# Side-chain replacements in a nanobody designed against TnpV

The starting design was a 118-residue nanobody (VHH), modelled against a largely helical surface of the TnpV protein from Clostridia.

Target sequence: MGRKKEELSIFEQMGGTYTEKDGILYPNICIGEEETEAMQNTFSGKYGDLWKKYLKENQLERYYHLVHLGQLRQKAAEINEEANELLERIMQKYLQKHKPENPDSTMEMWQLREQAKAMAEEVVLQDVVYCYH

Starting nanobody: QVQLVESGGGLVQAGGSLRLSCAASRSDFRIVDMGWYRQAPGKQRELVADIFSLGNPVYADSVKGRFTIARDNAKNTAYLQMNSLKPEDTAVYYCNALLARRPSGELWGQGTQVTVSS

Folding the sequences together gives this model.
């Protein structure tokens, strides 16, 4: 359909598109905000999903703004990546400085990694995940 | 800019005590860990003590039992209590911290001289 920009239908102005078949235009309809939200609420990683929940519970206008723009899933994936990058950096520094008494003990190494993860995760949740984005 | 503000160094007799402080100049940055390294003339810089936000301090073997590190998270400040000082503890002591926020990075203090006389 060759329309001028100023003559876009309300559907097209909201981002709607058409599929043409046999000379007939069929609108590609995203029915209901809930269906659009559900598609954007697919898994975005542990921290991405926690962030989406935080946003919906604490910054509802921002949440639906991102849903309207079709950007919620992409933004959540970016948050998840940022969170995991910070987590790894903190864990690496912690483990560089905290060594087991017995370097051959798999139990001591597991305990140290769990301690590092717990500490790093507290920071990541406060500074990246439970924040406005 | 976030800076580390150090204090507490100086000259002390062997067997004496000193307390170093290191405070971040701003409170709106989360500090992952804070600690001290030291460097004596002609030697490599070495870790003295470090403490993370949840605790779990680490000490160099040469200072265990004599030095204690503590942290006040509300003030973004760490303290190093140095007891039973020896001439071998003479060095420039540098505060070090890791920032959690983007861009994440290490901060270093300007260093403070600790001199332990016999």
């Amino acid at each position: 359909m060759g329309r001028k920009k100023e003559e876009l239908s309300i559907f097209e102005q909201m981002g709607g598109t058409y599929t043409e078949k046999d000379g007939i235009l069929y609108p590609n309809i995203c029915i209901g905000e809930e269906e659009t939200e559900a598609m954007q609420n697919t898994f975005s990683g542990k921290y991405g999903d926690l962030w989406k929940k935080y946003l919906k519970e604490n910054q509802l206008e921002r949440y639906y703004h991102l849903v309207h723009l079709g950007q919620l899933r992409q933004k959540a994936a970016e948050i998840n990546e940022e969170a995991n990058e910070l987590l790894e950096r903190i864990m690496q520094k912690y483990l560089q400085k905290h060594k087991p008494e017995n370097p051959d003990s798999t139990m001591e190494m597991w305990q140290l990694r769990e301690q590092a993860k717990a500490m790093a995760e507290e920071v990541v949740l406060q500074d990246v995940v439970y924040c406005y984005h | 800019q976030v800076q580390l503000v150090e204090s507490g160094g100086g000259l002390v007799q062997a067997g004496g005590s000193l307390r170093l402080s290191c405070a971040a100049s701003r409170s709106d940055f989360r500090i992952v860990d804070m600690g001290w390294y030291r460097q004596a003339p002609g030697k490599q810089r070495e870790l003295v003590a470090d403490i993370f936000s949840l605790g779990n301090p680490v000490y160099a073997d040469s200072v265990k039992g004599r030095f204690t590190i503590a942290r006040d998270n509300a003030k973004n400040t760490a303290y190093l209590q140095m007891n039973s000082l020896k001439p071998e503890d003479t060095a420039v002591y540098y505060c070090n911290a890791l920032l959690a926020r983007r861009p994440s990075g290490e901060l270093w203090g300007q260093g403070t001289q600790v001199t332990v006389s016999s």

Residues are numbered sequentially along each chain, without an antibody numbering scheme. The binder's acidic residues formed salt bridges with target lysines: D33 with K93 and K97, D50 with K97, and E106 with K93. In CDR1, R30 rested on target D127 and V32 on I90. In CDR2, F52 lay against target Y94 and M119, L54 against M119 and E122, and V58 against H98. In CDR3, L98 leaned on target K93.

Every gain, loss and unchanged result below, like every structure, was estimated by computation rather than measured. Each design was compared with its parent, the best design up to that point.

## V32A and S104P

Binder V32 touched target I90, while S104 in CDR3 had no steady partner. The design outperformed the starting nanobody in silico and became the parent.

A32 now met target L86 as well as I90, and P104 settled on E85 and L86. Binder S53 gained a hydrogen bond to target Q126, L54 reached V123, and L98 reached L86. A smaller side chain and a stiffer loop may have allowed closer seating, although neither replacement was tested alone.

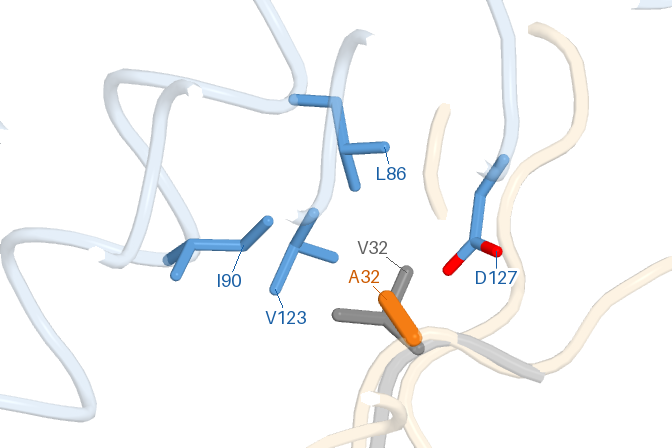
V32A, with the old side chain in gray overlaid on the new pose, the new one in orange, and target L86, I90, V123 and D127 in blue. Only one of the repeated predictions is pictured each time, with dashes for its possible hydrogen bonds; only those that persist from model to model count as bonds in the text.

## R30W and P104Y

Binder R30 formed a salt bridge with target D127 and touched C131, while P104 lay on target E85 and L86. In silico, this pair underperformed the parent by a wide margin and was dropped.

W30 retained only C131. Y104 touched target E82 and E85 and hydrogen-bonded to the E82 backbone, but left L86. Binder E106 also lost a salt bridge to target R89. The lost charge pairs and added bulk could both have contributed.

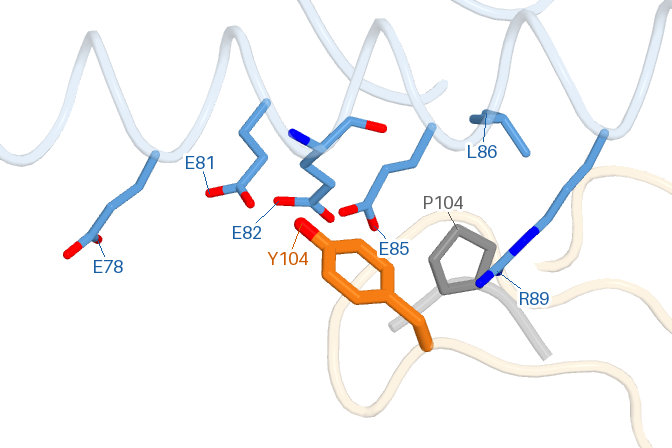
P104Y beside target E82, E85, L86 and R89.

## R30K and I31V

Binder R30 contacted target D127 and C131, and its neighbour I31 only grazed D127. Together the replacements outperformed the parent in silico, and both were carried forward.

K30 rested on D127 without the salt bridge or the C131 contact, and V31 remained marginal. The contacts did not explain the improvement.

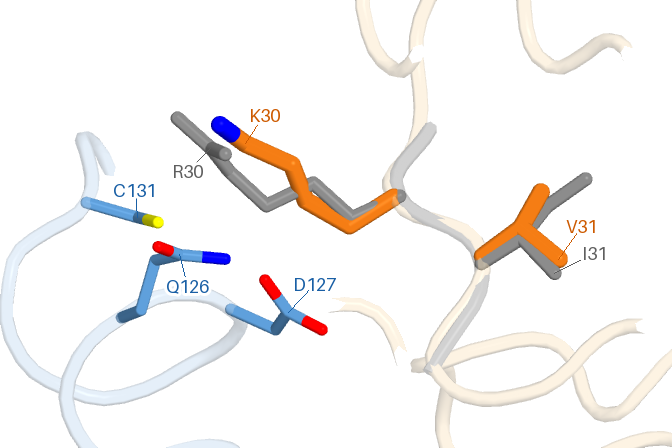
R30K and I31V near target Q126, D127 and C131.

## F52Y and P104L

Binder F52 sat among target I90, K93, Y94 and M119, and P104 covered target E85, L86 and R89. The design underperformed in silico, so the parent stayed.

Y52 hydrogen-bonded to target K97 and reached V123, but left K93 and Y94. L104 no longer touched R89, and binder E106 lost its salt bridge to that residue. Either the added hydroxyl or the loss of proline's rigidity might have been responsible.

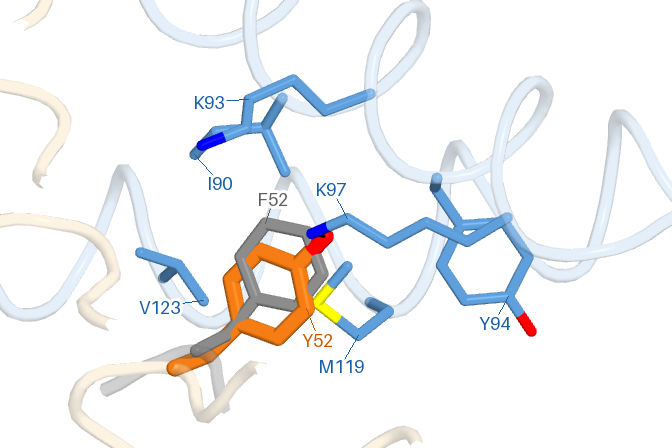
F52Y among target I90, K93, Y94, K97, M119 and V123.

## P104W

Binder P104, lying across target E85, L86 and R89, was next replaced alone. Tryptophan underperformed the parent in silico and was not kept.

W104 preserved those contacts, added target E82 and hydrogen-bonded to E85. Yet the salt bridge from binder E106 to target R89 disappeared, as it had in the designs carrying Y104 and L104. Larger, more flexible residues probably disturbed the loop in a way that extra contacts could not repay.

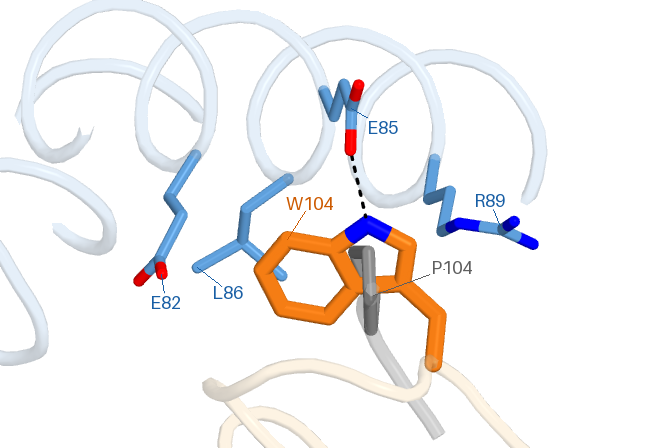
P104W against target E82, E85, L86 and R89.

## V58Y

In the parent, V58 of CDR2 only brushed target K97 and H98. The tyrosine design outperformed it in silico and took its place.

Y58 lay against K97, although binder D33 lost its salt bridge to that lysine and F52 left target Y94. An aromatic ring can cover a lysine's hydrocarbon stem and attract its charge, which may explain the advantage over the shorter valine.

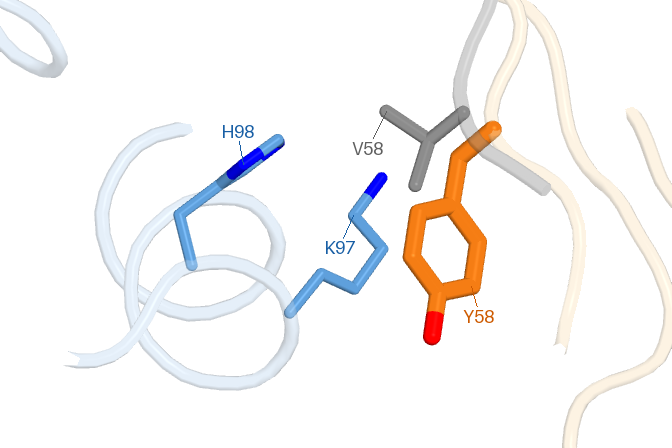
V58Y next to target K97 and H98.

## S53G and L98Q

Binder S53 hydrogen-bonded to target D127, and binder L98 nestled against target L86, R89 and K93. This combination greatly underperformed in silico and was discarded.

G53 had no hydroxyl to offer, and Q98 kept only R89. Binder A32 also came off target L86, and L54 off E122 and V123. Removing a hydrogen bond and putting an amide on a partly nonpolar surface were both plausible costs.

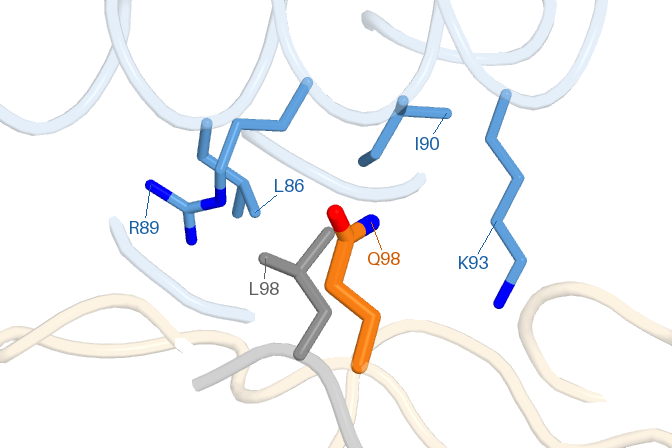
L98Q facing target L86, R89, I90 and K93.

## S53N

Here only binder S53, the hydrogen-bond partner of target D127, was replaced. In silico, asparagine underperformed serine by a large margin, and the parent stood.

N53 still hydrogen-bonded to D127, so the contacts left the result unexplained. Since the glycine design also fared badly, the site may need both serine's hydroxyl and its small size.

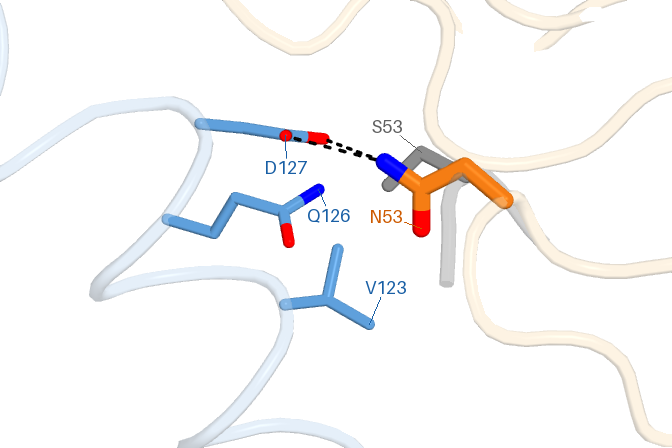
S53N near target V123, Q126 and D127.

## Y58R

The ring of binder Y58 rested on target K97. With arginine there, the design strongly underperformed in silico, so tyrosine remained.

R58 touched target K93 and K97 and hydrogen-bonded to the K93 backbone. However, binder D50 lost its salt bridge to K97, and binder L98 left K93. A positive charge beside these lysines probably upset the existing pairing.

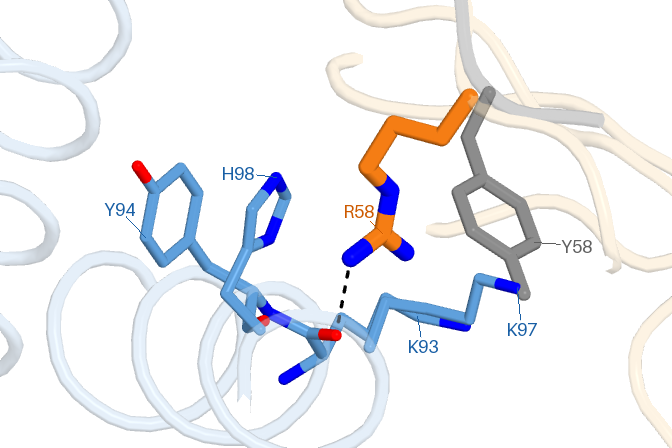
Y58R alongside target K93, Y94, K97 and H98.

## P57T

Binder P57, in CDR2, made no lasting contact with the target. The replacement underperformed the parent in silico and was left behind.

T57 found no partner either, and binder D33 regained its salt bridge to target K97. These contacts did not account for the loss; proline may have helped hold the loop's shape.

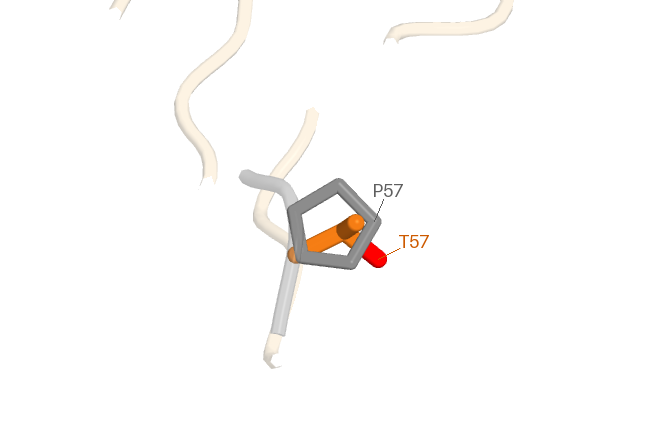
P57T, with no target residue close enough to be drawn.

## D33G and L54G

Binder D33 formed a salt bridge with target K93, and L54 lay on target E122, V123 and Q126. The design roughly matched the parent in silico and was not adopted.

G33 had no steady contact, G54 only skimmed V123 and Q126, and binder L98 left K93. Why this cost so little was unclear. The old side chains may have contributed less than their contacts suggested, or the replacements may have offset each other.

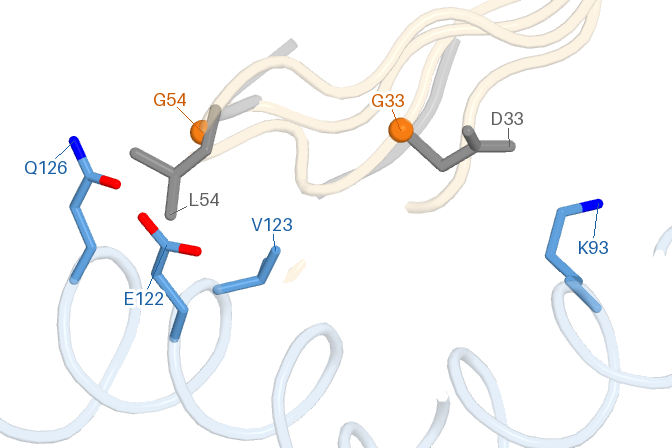
L54G and D33G with target K93, E122, V123 and Q126.

## A32E

The methyl group of binder A32 touched target L86. Glutamate severely underperformed in silico, and alanine was retained.

No reliable pose emerged, so new contacts could not be assigned. A long, negative side chain probably fitted poorly in a tight space near nonpolar L86 and I90 and acidic D127 of the target.

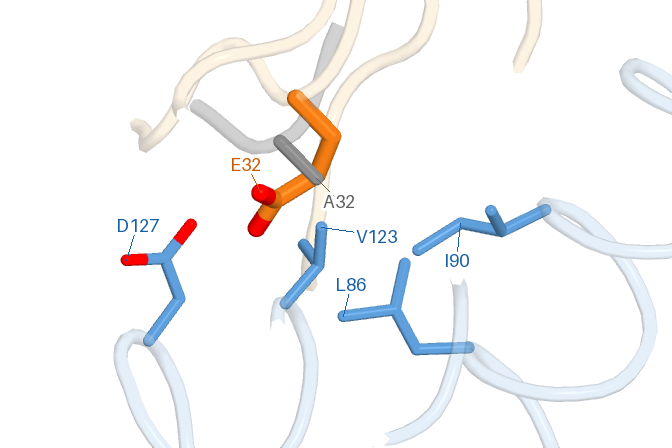
A32E with target L86, I90, V123 and D127.

## D50W and R101Y

Binder D50 formed a salt bridge with target K97. R101, in CDR3, paired with target E82, touched V128 and hydrogen-bonded to H133. In silico the design underperformed heavily, and neither replacement was kept.

The nanobody shifted position, leaving W50 on target M109 and Y101 just brushing target W110. Binder A32 lost L86, and D33 lost K93. Exchanging charged anchors for bulky rings likely unseated the interface, though their separate effects were unknown.

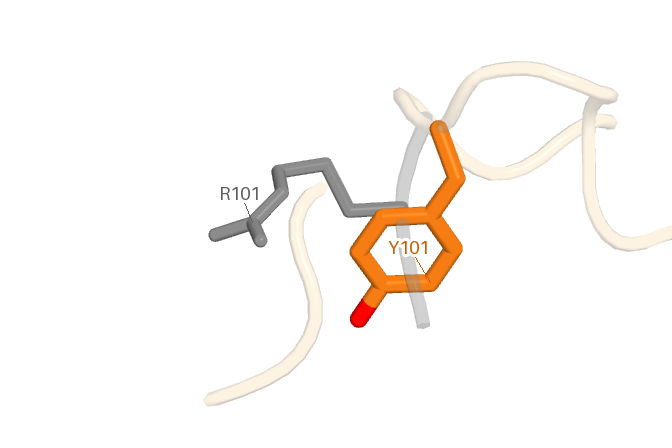
R101Y, with the old binder overlaid on the new pose and no target residue near enough to be drawn.

## A100R

Binder A100, in CDR3, lay just within reach of target E82, L86, D127 and V128. The arginine design underperformed the parent by a wide margin in silico and was set aside.

Its placement on the target was too uncertain to interpret. Despite the nearby acids, there may have been too little room for arginine.

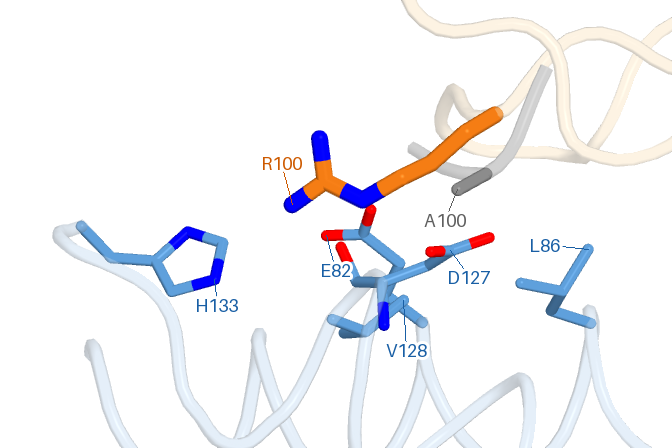
A100R amid target E82, L86, D127, V128 and H133.

## A32T and N56E

Binder A32 rested on target L86, while N56 in CDR2 lightly touched target Y94 and M119. The pair underperformed in silico, leaving the parent unchanged.

T32 contacted target L86 and I90 and hydrogen-bonded to D127, whereas E56 had no stable partner. A preference for alanine at position 32 would fit the valine and glutamate results too, but the new charge at 56 could also have mattered.

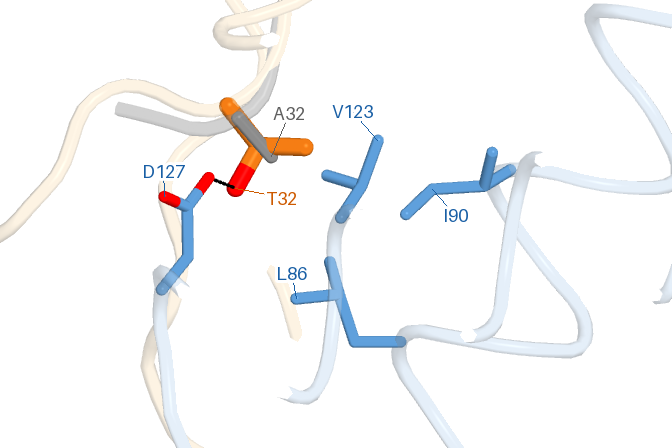
A32T beside target L86, I90, V123 and D127.

## L54I

Binder L54 lay across target E122, V123 and Q126. Its isomer isoleucine outperformed it in silico, and this design became the parent.

I54 kept those contacts and added target M119. Branching closer to the backbone may have suited this helical surface. Because the earlier design with G54 had held level, the benefit seemed to reflect isoleucine's particular shape more than a need for bulk.

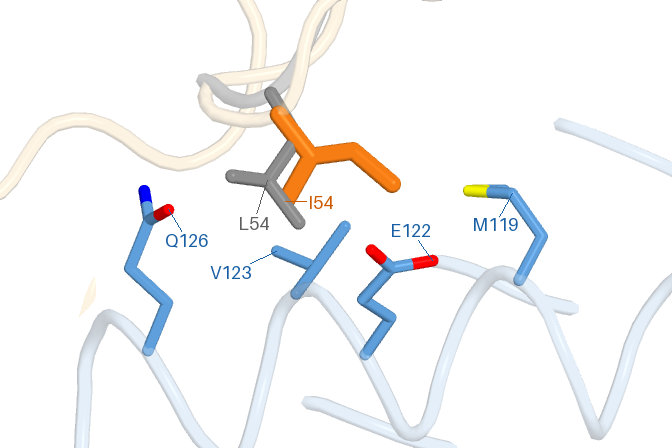
L54I against target M119, E122, V123 and Q126.

## R102S

Binder R102, in CDR3, touched target E81 and E82 and formed a salt bridge with E81. In silico the design performed about as well as the parent, which was retained.

S102 only grazed E82, and binder P104 left target R89. Meanwhile, binder R101 gained a salt bridge to target E82, contact with V128 and a hydrogen bond to H133. The neighbouring arginine may therefore have compensated.

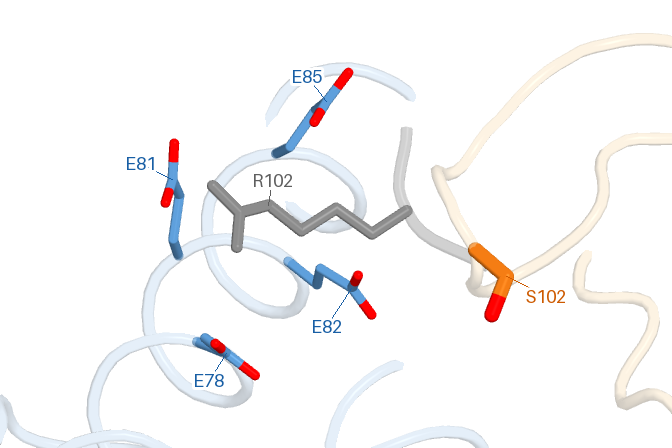
R102S near target E78, E81, E82 and E85.

## N56F

Binder N56 made only glancing contact with target M119. Phenylalanine left performance essentially unchanged in silico and was not carried forward.

F56 settled on M119 and binder R102 reached target E78, but F52 lost target K97. The gains and the loss may have balanced.

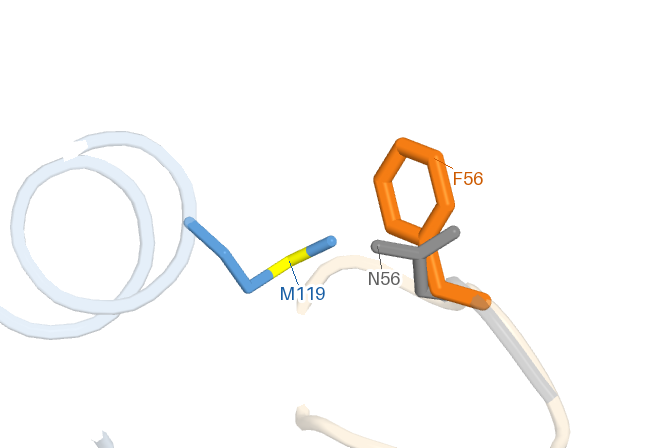
N56F next to target M119.

## The final design

The best design overall was the one produced by L54I. It carried R30K, I31V, V32A, L54I, V58Y and S104P, far outperformed the starting nanobody in silico, and had a confidently predicted interface.

Final nanobody: QVQLVESGGGLVQAGGSLRLSCAASRSDFKVADMGWYRQAPGKQRELVADIFSIGNPYYADSVKGRFTIARDNAKNTAYLQMNSLKPEDTAVYYCNALLARRPPGELWGQGTQVTVSS

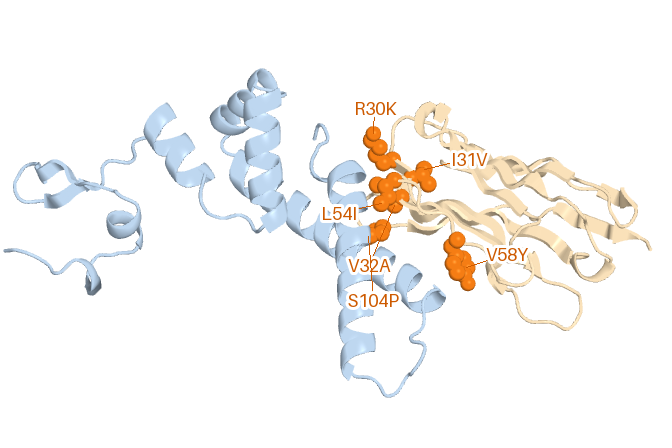
The final complex, with the target in pale blue, the binder in pale orange and the side chains that differ from the start as orange spheres.

## What TnpV wants from a binder

The predictions favored closely fitting nonpolar side chains over target L86, I90, M119 and V123. The binder supplied a small alanine at 32, phenylalanine at 52, isoleucine at 54 and leucine at 98. Proline at 104 suited the surface formed by target E85, L86 and R89. Single replacements supported A32, I54 and P104, whereas the evidence for F52 and L98 came only from paired changes.

Around this patch, the predictions favored complementary polar groups. Binder S53 hydrogen-bonded to target Q126 and D127, and target K97 was met by an acid at binder position 50 and an aromatic ring at 58. Binder D33 and E106 paired with target K93, and an arginine at 101 or 102 faced target E81 and E82. Not every salt bridge appeared essential, since designs lacking D33 or R102 held level.

The predictions disfavored long, charged side chains at binder positions 32 and 100, arginine at 58, asparagine at 53, and the tested replacements of the prolines at 57 and 104. They also disfavored exchanging D50 and R101 together for aromatic residues. Overall, they favored modest changes in shape over bulk or charge that gained new contacts at the expense of existing ones.